The starting design was a 74-residue minibinder that laid two helices and their connecting loop against a DUF6398 domain-containing protein from Planctomycetota. Nothing was measured in a lab: every structure was computed, and every effect was judged from the predicted interface.

Target sequence: MNATTPEFETDCRLHLDRFFAAHPDATMEKRAHKALRLLRASEKPIKGKAEGWAAGIVYAVGTYDRPPVGVPNVLNSEFEKLMGVSMGTARNRAAAVREFMTL

Starting binder: GPRKPTGEERKTLEYLVENMRDFLRAPADEFTPEEVAAMAELALKLYREFGDERMRELYFQLLEKLVRVARVHA

Structure prediction before any mutation:
Amino acid sequence: MNATTPEFETDCRLHLDRFFAAHPDATMEKRAHKALRLLRASEKPIKGKAEGWAAGIVYAVGTYDRPPVGVPNVLNSEFEKLMGVSMGTARNRAAAVREFMTL
Amino acid sequence: GPRKPTGEERKTLEYLVENMRDFLRAPADEFTPEEVAAMAELALKLYREFGDERMRELYFQLLEKLVRVARVHA
Repeated sequence: MNATTPEFETDCRLHLDRFFAAHPDATMEKRAHKALRLLRASEKPIKGKAEGWAAGIVYAVGTYDRPPVGVPNVLNSEFEKLMGVSMGTARNRAAAVREFMTL
Repeated sequence: GPRKPTGEERKTLEYLVENMRDFLRAPADEFTPEEVAAMAELALKLYREFGDERMRELYFQLLEKLVRVARVHA
């Protein structure tokens, strides 16, 4: 499925909402939804499942301007379970997400 | 000397220790030397602030990782 479809965006949003329900953070949540809008506006080919890109978004906003130890206050193992992806996948997607962000 | 962490700071230290250990297990080609150096600096800062010996151990392990990461980028 192409990452720019309405179905992809809806799926990403559901994964973001699930993450922030478990780990409330209004600032990160606003930044994550902005990053999703920027990813949607991208015309570059985006491959992979919504959960991987949602994980990449959370990881990118969570590690912005900080050492990349992980998402604040979240064990990497808990992050993997919640998002359904490995940290390696999350880091790979986060690198791509950072290219869309001008933070 | 070092100061005693608050309850919230203790929780933060626990997740940082575990995530830094996970970071050390990740392949060297997933990181830049700058990222590893920043992680090592954080570990050293936390050791100086709180006297947490796990942070001292992680600091030296992160320096070893920095060498490996730098070789991948050489």

The binder's first helix ran along a target loop containing Val69, Asn73, Val74 and Leu75. Binder Asn19 hydrogen-bonded to the backbone of target Val74 and Asn76, while binder Asp22 reached target Asn76 and Arg91. The binder's connecting loop also met Arg91, and its second helix covered target Pro67, Pro68 and Val69.

## Met39 to Phe

Binder Met39, in the second helix, rested on target Pro68 and Val69. Changing it to Phe made predicted binding far weaker. The variant could not be placed on the target with confidence, so no contacts were available to explain the loss.

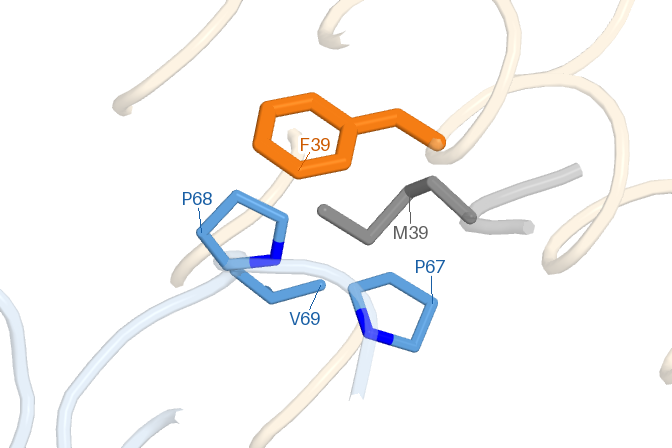
Met39 to Phe beside target Pro67, Pro68 and Val69, with the old side chain gray, the new one orange and target residues blue. The close-ups each come from a single predicted structure, whose polar contacts are dashed; the description keeps to bonds found in a majority of the models.

## Glu35 to Phe

Binder Glu35, in the second helix, lay against target Pro68. With Phe there, modelled binding came out far weaker than for the starting design. No reliable arrangement emerged, leaving only the guess that a rigid ring fitted poorly where a flexible, charged chain had been.

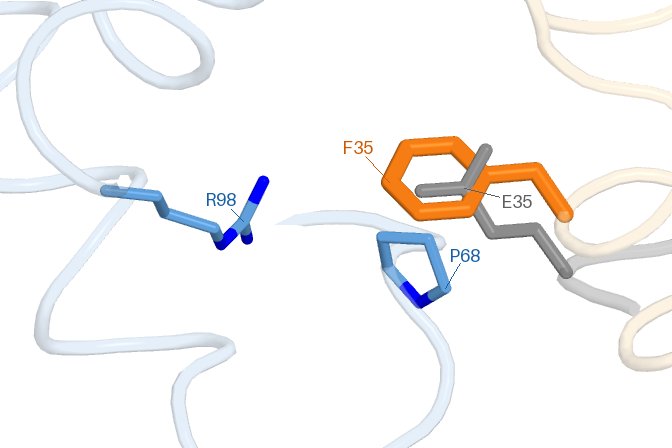
Glu35 to Phe, with target Pro68 and Arg98.

## Asp22 to Asn

Binder Asp22, in the first helix, hydrogen-bonded to target Asn76 and formed a salt bridge with Arg91. The Asn variant's predicted affinity was far lower than the starting design's, and its placement was uncertain. Asn keeps roughly the shape of Asp without its charge, which suggested that the negative charge mattered.

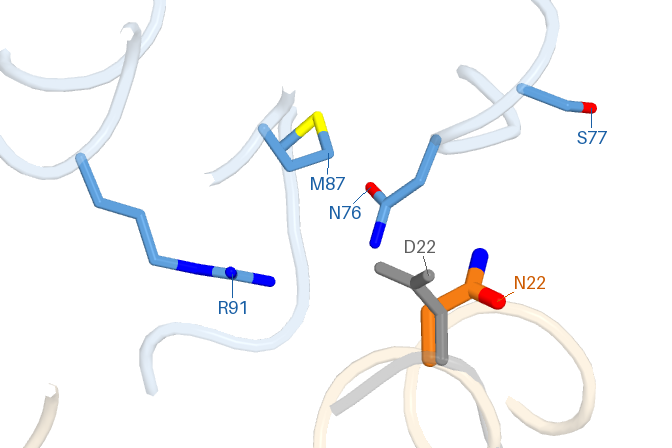
Asp22 to Asn, overlaid on the earlier design's pose, with target Asn76, Ser77, Met87 and Arg91.

## Tyr15 to Ile

Binder Tyr15, in the first helix, touched target Pro72 and Asn73 and hydrogen-bonded to the latter's backbone. The edit to Ile made predicted binding far stronger. Ile gave up that bond and settled against Asn73, Val74 and Leu75, where a compact, branched hydrocarbon probably suited the nonpolar side chains. This variant became the best design so far.

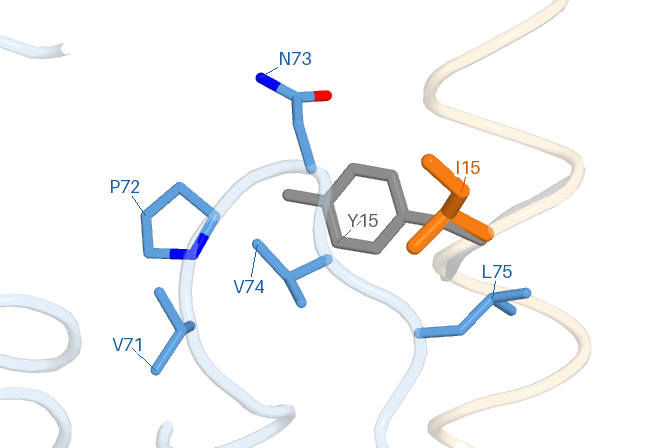
Tyr15 to Ile, along target residues Val71 to Leu75.

## Met20 to Tyr

Binder Met20, in the first helix, leaned on target Val69. With Tyr, computed binding came out weaker than for the best design so far. Tyr still touched Val69, so the contacts gave no clear reason, though its broad ring may have been harder to accommodate.

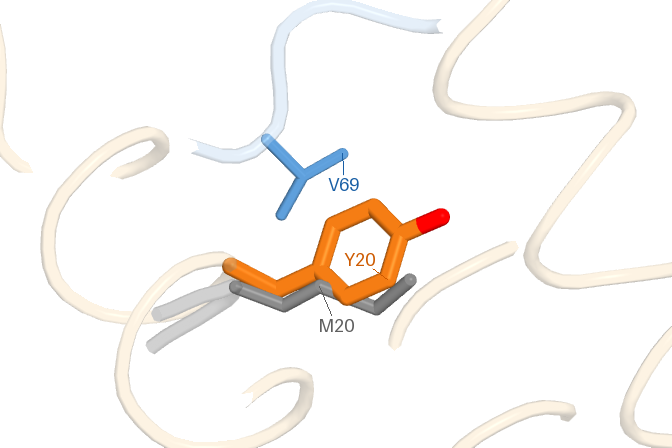
Met20 to Tyr, next to target Val69.

## Ile15 to Arg

Binder Ile15 sat against target Asn73, Val74 and Leu75. The Arg variant's expected affinity was far lower than that of the best design so far. Arg touched the same residues and hydrogen-bonded to Asn73, but binder Thr12 lost its own bond to that residue. Placing a charge against a partly nonpolar surface was probably costly.

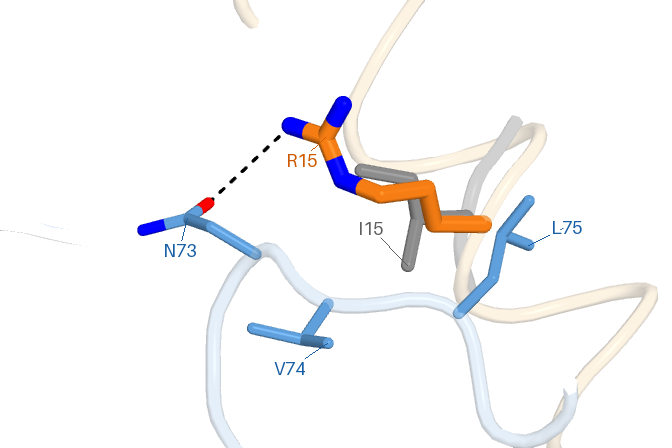
Ile15 to Arg, with target Asn73, Val74 and Leu75.

## Met20 to Ile

Binder Met20, whose partner was target Val69, was next changed to Ile. This made essentially no difference to predicted binding. Ile kept the contact, suggesting that either nonaromatic, hydrophobic side chain could serve. Met20 stayed.

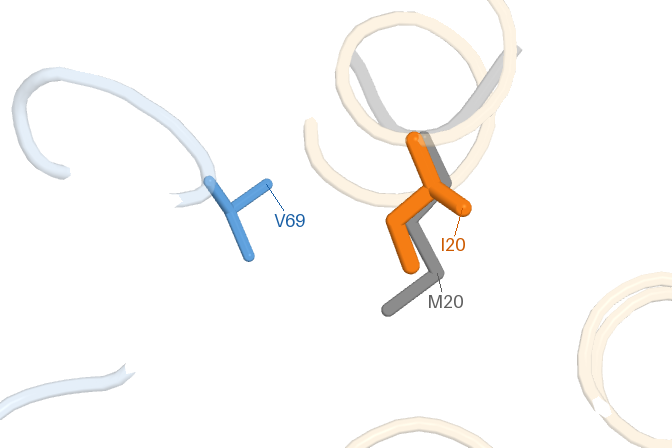
Met20 to Ile, beside target Val69.

## Met39 to Trp

Binder Met39 still covered target Pro68 and Val69. With Trp, modelled binding came out about equal to that of the best design so far, and Met was retained.

Trp kept only Val69. Binder Glu35 and Ala38 lost their contacts with the target prolines, and binder Glu30 lost its salt bridge to target Arg91. Perhaps in compensation, binder Asn19 bonded to the backbone of target Val69, and binder Phe23 met Val69 and Gly70. Bulk alone was therefore an unlikely explanation for the earlier Phe result, although that variant had also carried Tyr15.

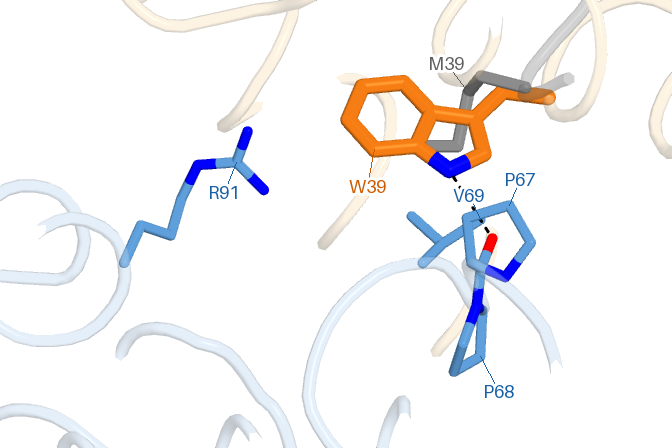
Met39 to Trp, with target Pro67, Pro68, Val69 and Arg91.

## Leu42 to Tyr

Binder Leu42, in the second helix, rested on target Pro67. Compared with the best design so far, the Tyr variant had higher predicted affinity. Tyr stayed on Pro67, while binder Ala38 slipped away from it. Aromatic rings often stack well against proline, a plausible source of the gain. Tyr42 was carried forward with Ile15.

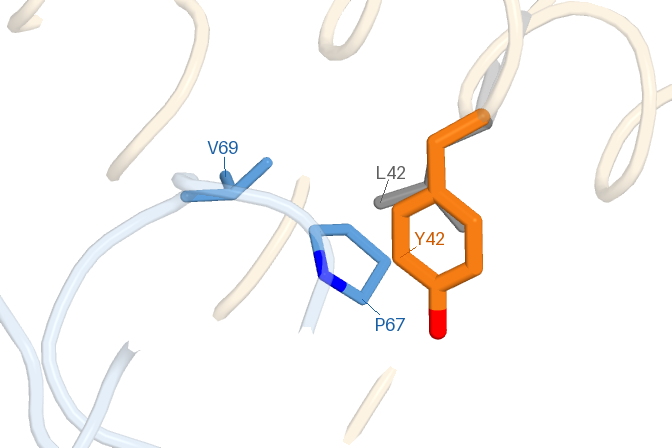
Leu42 to Tyr, near target Pro67 and Val69.

## Glu18 to Ala

Binder Glu18, in the first helix, lay against target Leu75. Trimming it to Ala left computed binding about the same. Ala hardly reached Leu75, so neither that contact nor the charge appeared to contribute much. The edit was not adopted.

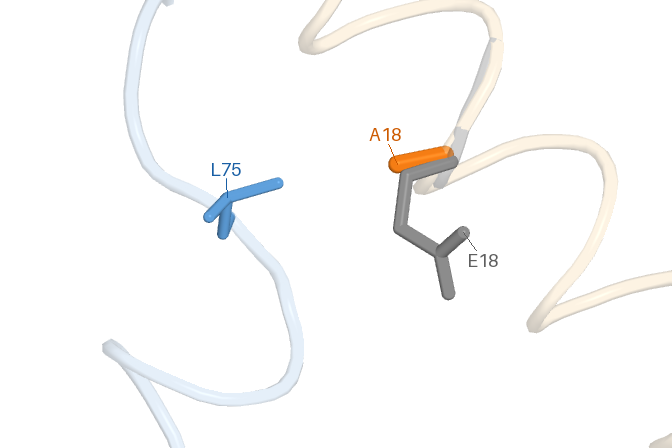
Glu18 to Ala, beside target Leu75.

## Phe23 to Leu

Binder Phe23, in the first helix, touched target Val69, Gly70, Asn76 and Arg91. With Leu, predicted binding came out about level with the best design so far. Leu reached only Val69, and binder Asn19 stopped pressing on that residue. The ring's wider contacts were apparently worth little, but Phe remained in place.

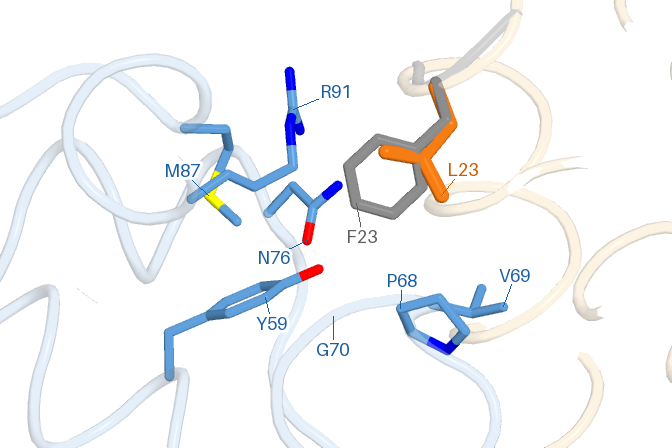
Phe23 to Leu, among target residues including Val69, Gly70, Asn76 and Arg91.

## Tyr42 to Asp

Binder Tyr42 lay on target Pro67. The Asp variant's modelled affinity was lower than that of the best design so far. Asp only grazed Pro67, and although binder Ala38 and Met39 gained contact with that proline, binder Leu16 lost target Val69. A short, charged side chain was probably a poor cover for the nonpolar ring.

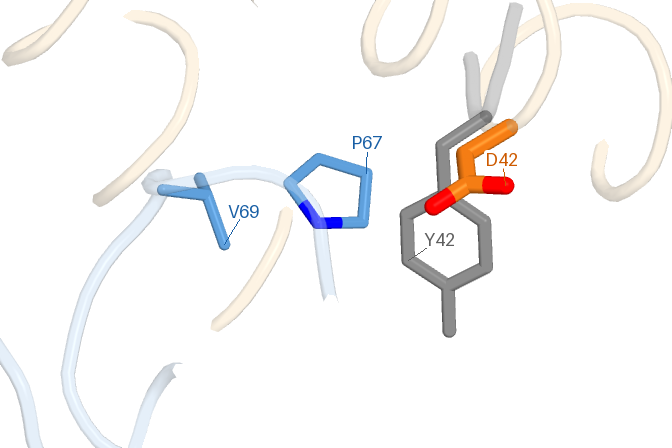
Tyr42 to Asp, with target Pro67 and Val69.

## Tyr42 to Arg

The same binder Tyr42, resting on target Pro67, was then changed to Arg. This made predicted binding far weaker. Arg still reached Pro67, so lost contact did not explain the drop. Together with Asp, it suggested that this site disfavored charge of either sign.

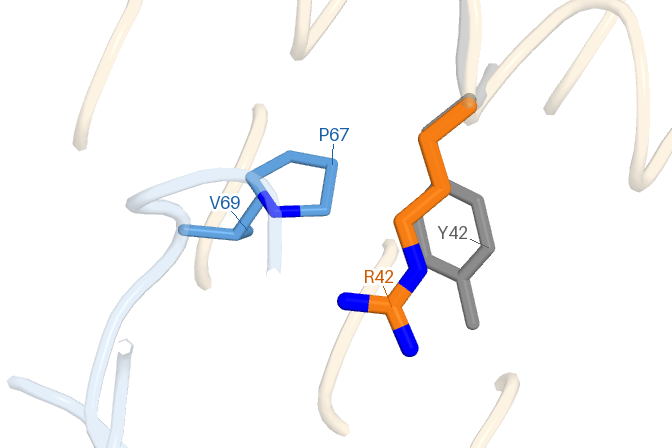
Tyr42 to Arg, with target Pro67 and Val69.

## Phe31 to Tyr

Binder Phe31, in the connecting loop, pressed against target Arg91. With Tyr, computed binding came out weaker than for the best design so far. Tyr kept that contact and added a hydrogen bond to Arg91, while target Val69 gained contact with binder Tyr42 and lost it with binder Asn19. The new bond may not have repaid the cost of taking the hydroxyl out of water.

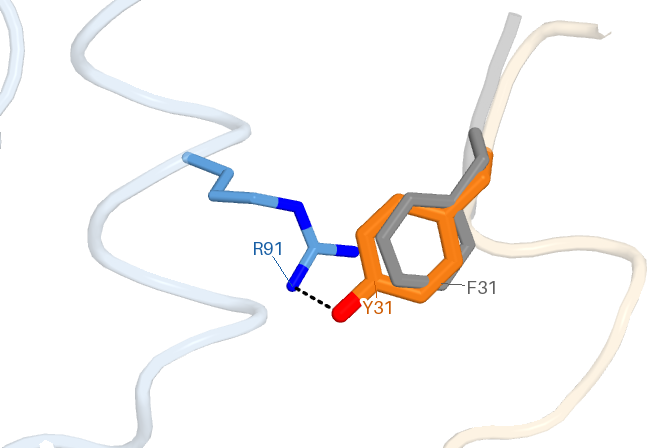
Phe31 to Tyr, beside target Arg91.

## Ile15 to Asn

Binder Ile15 spanned target Asn73, Val74 and Leu75. The Asn variant's predicted affinity fell far below that of the best design so far. Asn kept Asn73 and Leu75 but lost Val74. Since it is fairly close to Ile in size, the result pointed to a need for nonpolar character here.

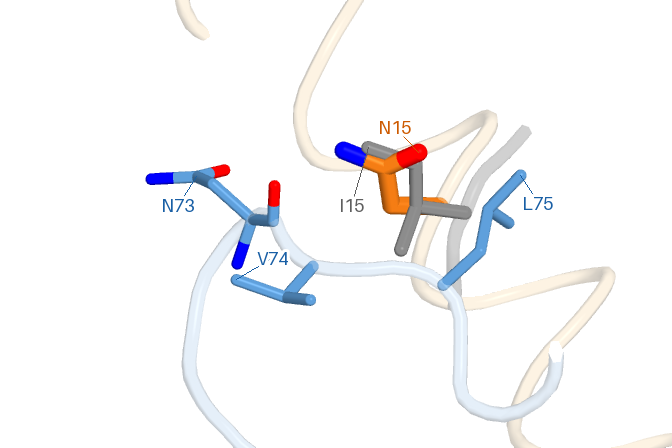
Ile15 to Asn, with target Asn73, Val74 and Leu75.

## Phe23 to Asn

Binder Phe23 lay among target Val69, Gly70, Asn76 and Arg91. Replacing it with Asn made modelled binding stronger. Asn hydrogen-bonded to the backbone of Val69 and to Asn76 and Arg91. Elsewhere, binder Glu30 gained contact with target Gly88, and binder Tyr42 with target Val69. The small amide probably satisfied polar groups that neither Phe nor Leu could bond to. Asn23 joined Ile15 and Tyr42 in the best design so far.

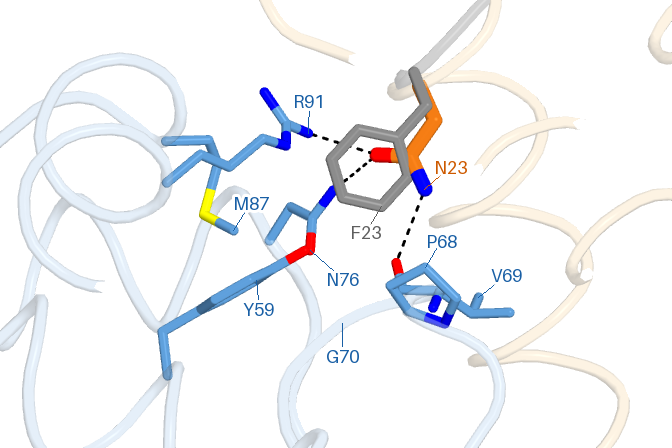
Phe23 to Asn, among target residues including Val69, Gly70, Asn76 and Arg91.

## Ala38 to Val

Binder Ala38, in the second helix, only brushed target Pro67 and Pro68. With Val, predicted binding came out about equal to that of the best design so far. Val made fuller contact with both prolines, but filling this space seemed to add little, and Ala stayed.

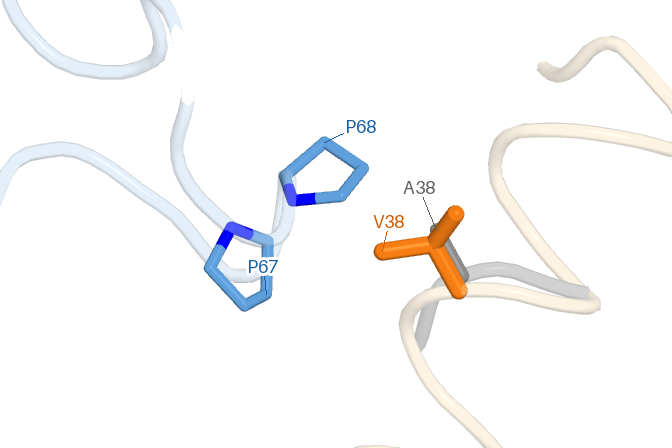
Ala38 to Val, next to target Pro67 and Pro68.

## Leu16 to Val

Binder Leu16, in the first helix, touched target Val69. The Val variant's expected affinity was about the same as that of the best design so far. The shorter side chain scarcely reached Val69, which other binder residues may have covered well enough. Leu16 was kept.

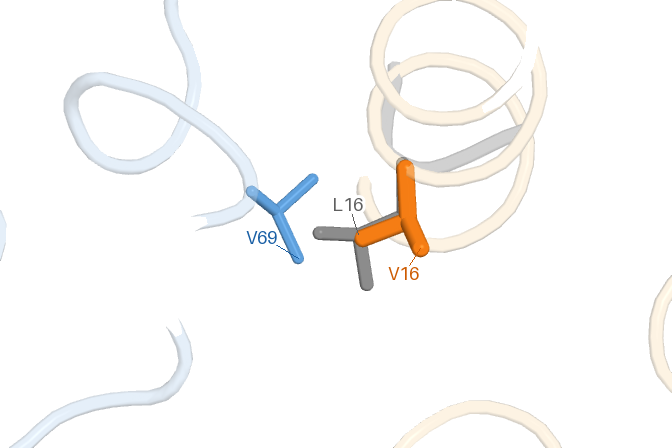
Leu16 to Val, beside target Val69.

## The resulting design

The best design overall carried Tyr15 to Ile, Phe23 to Asn and Leu42 to Tyr. Its interface was modelled with confidence, and its predicted binding was far stronger than the starting design's.

Final binder: GPRKPTGEERKTLEILVENMRDNLRAPADEFTPEEVAAMAEYALKLYREFGDERMRELYFQLLEKLVRVARVHA

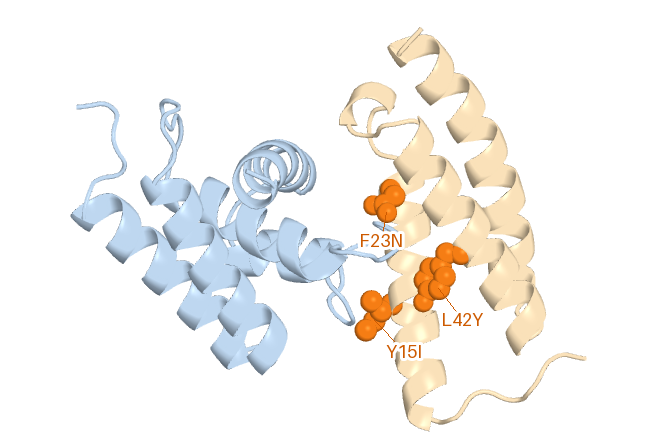
The whole final complex, with the target pale blue, the binder pale orange and side chains that differ from the start as orange spheres.

## What this target wants from a binder

The predictions favored nonpolar cover at two places. Binder position 15 did best with compact, hydrophobic Ile against target Asn73, Val74 and Leu75, where Tyr, Arg and Asn were all far poorer. Binder position 42 did best with aromatic Tyr on target Pro67, and worst with charged side chains.

Around target Asn76 and Arg91, the predictions favored short polar side chains: Asn at binder position 23 and, as tested in the starting design, negatively charged Asp at 22. Binder Asn19 and Glu30 completed this network in the models, though neither was edited. Binder positions 16, 18 and 38 tolerated the one edit each received.

Beyond charge at binder positions 15 and 42, the predictions argued against Tyr at 20 or 31 and, in the starting design, Phe at 35 or 39. They favored Met or Ile at 20 and Phe at 31, and accepted Met or Trp at 39. An added contact or hydrogen bond was not enough by itself, and predicted binding seemed to improve where a side chain's chemistry matched the patch of target beneath it.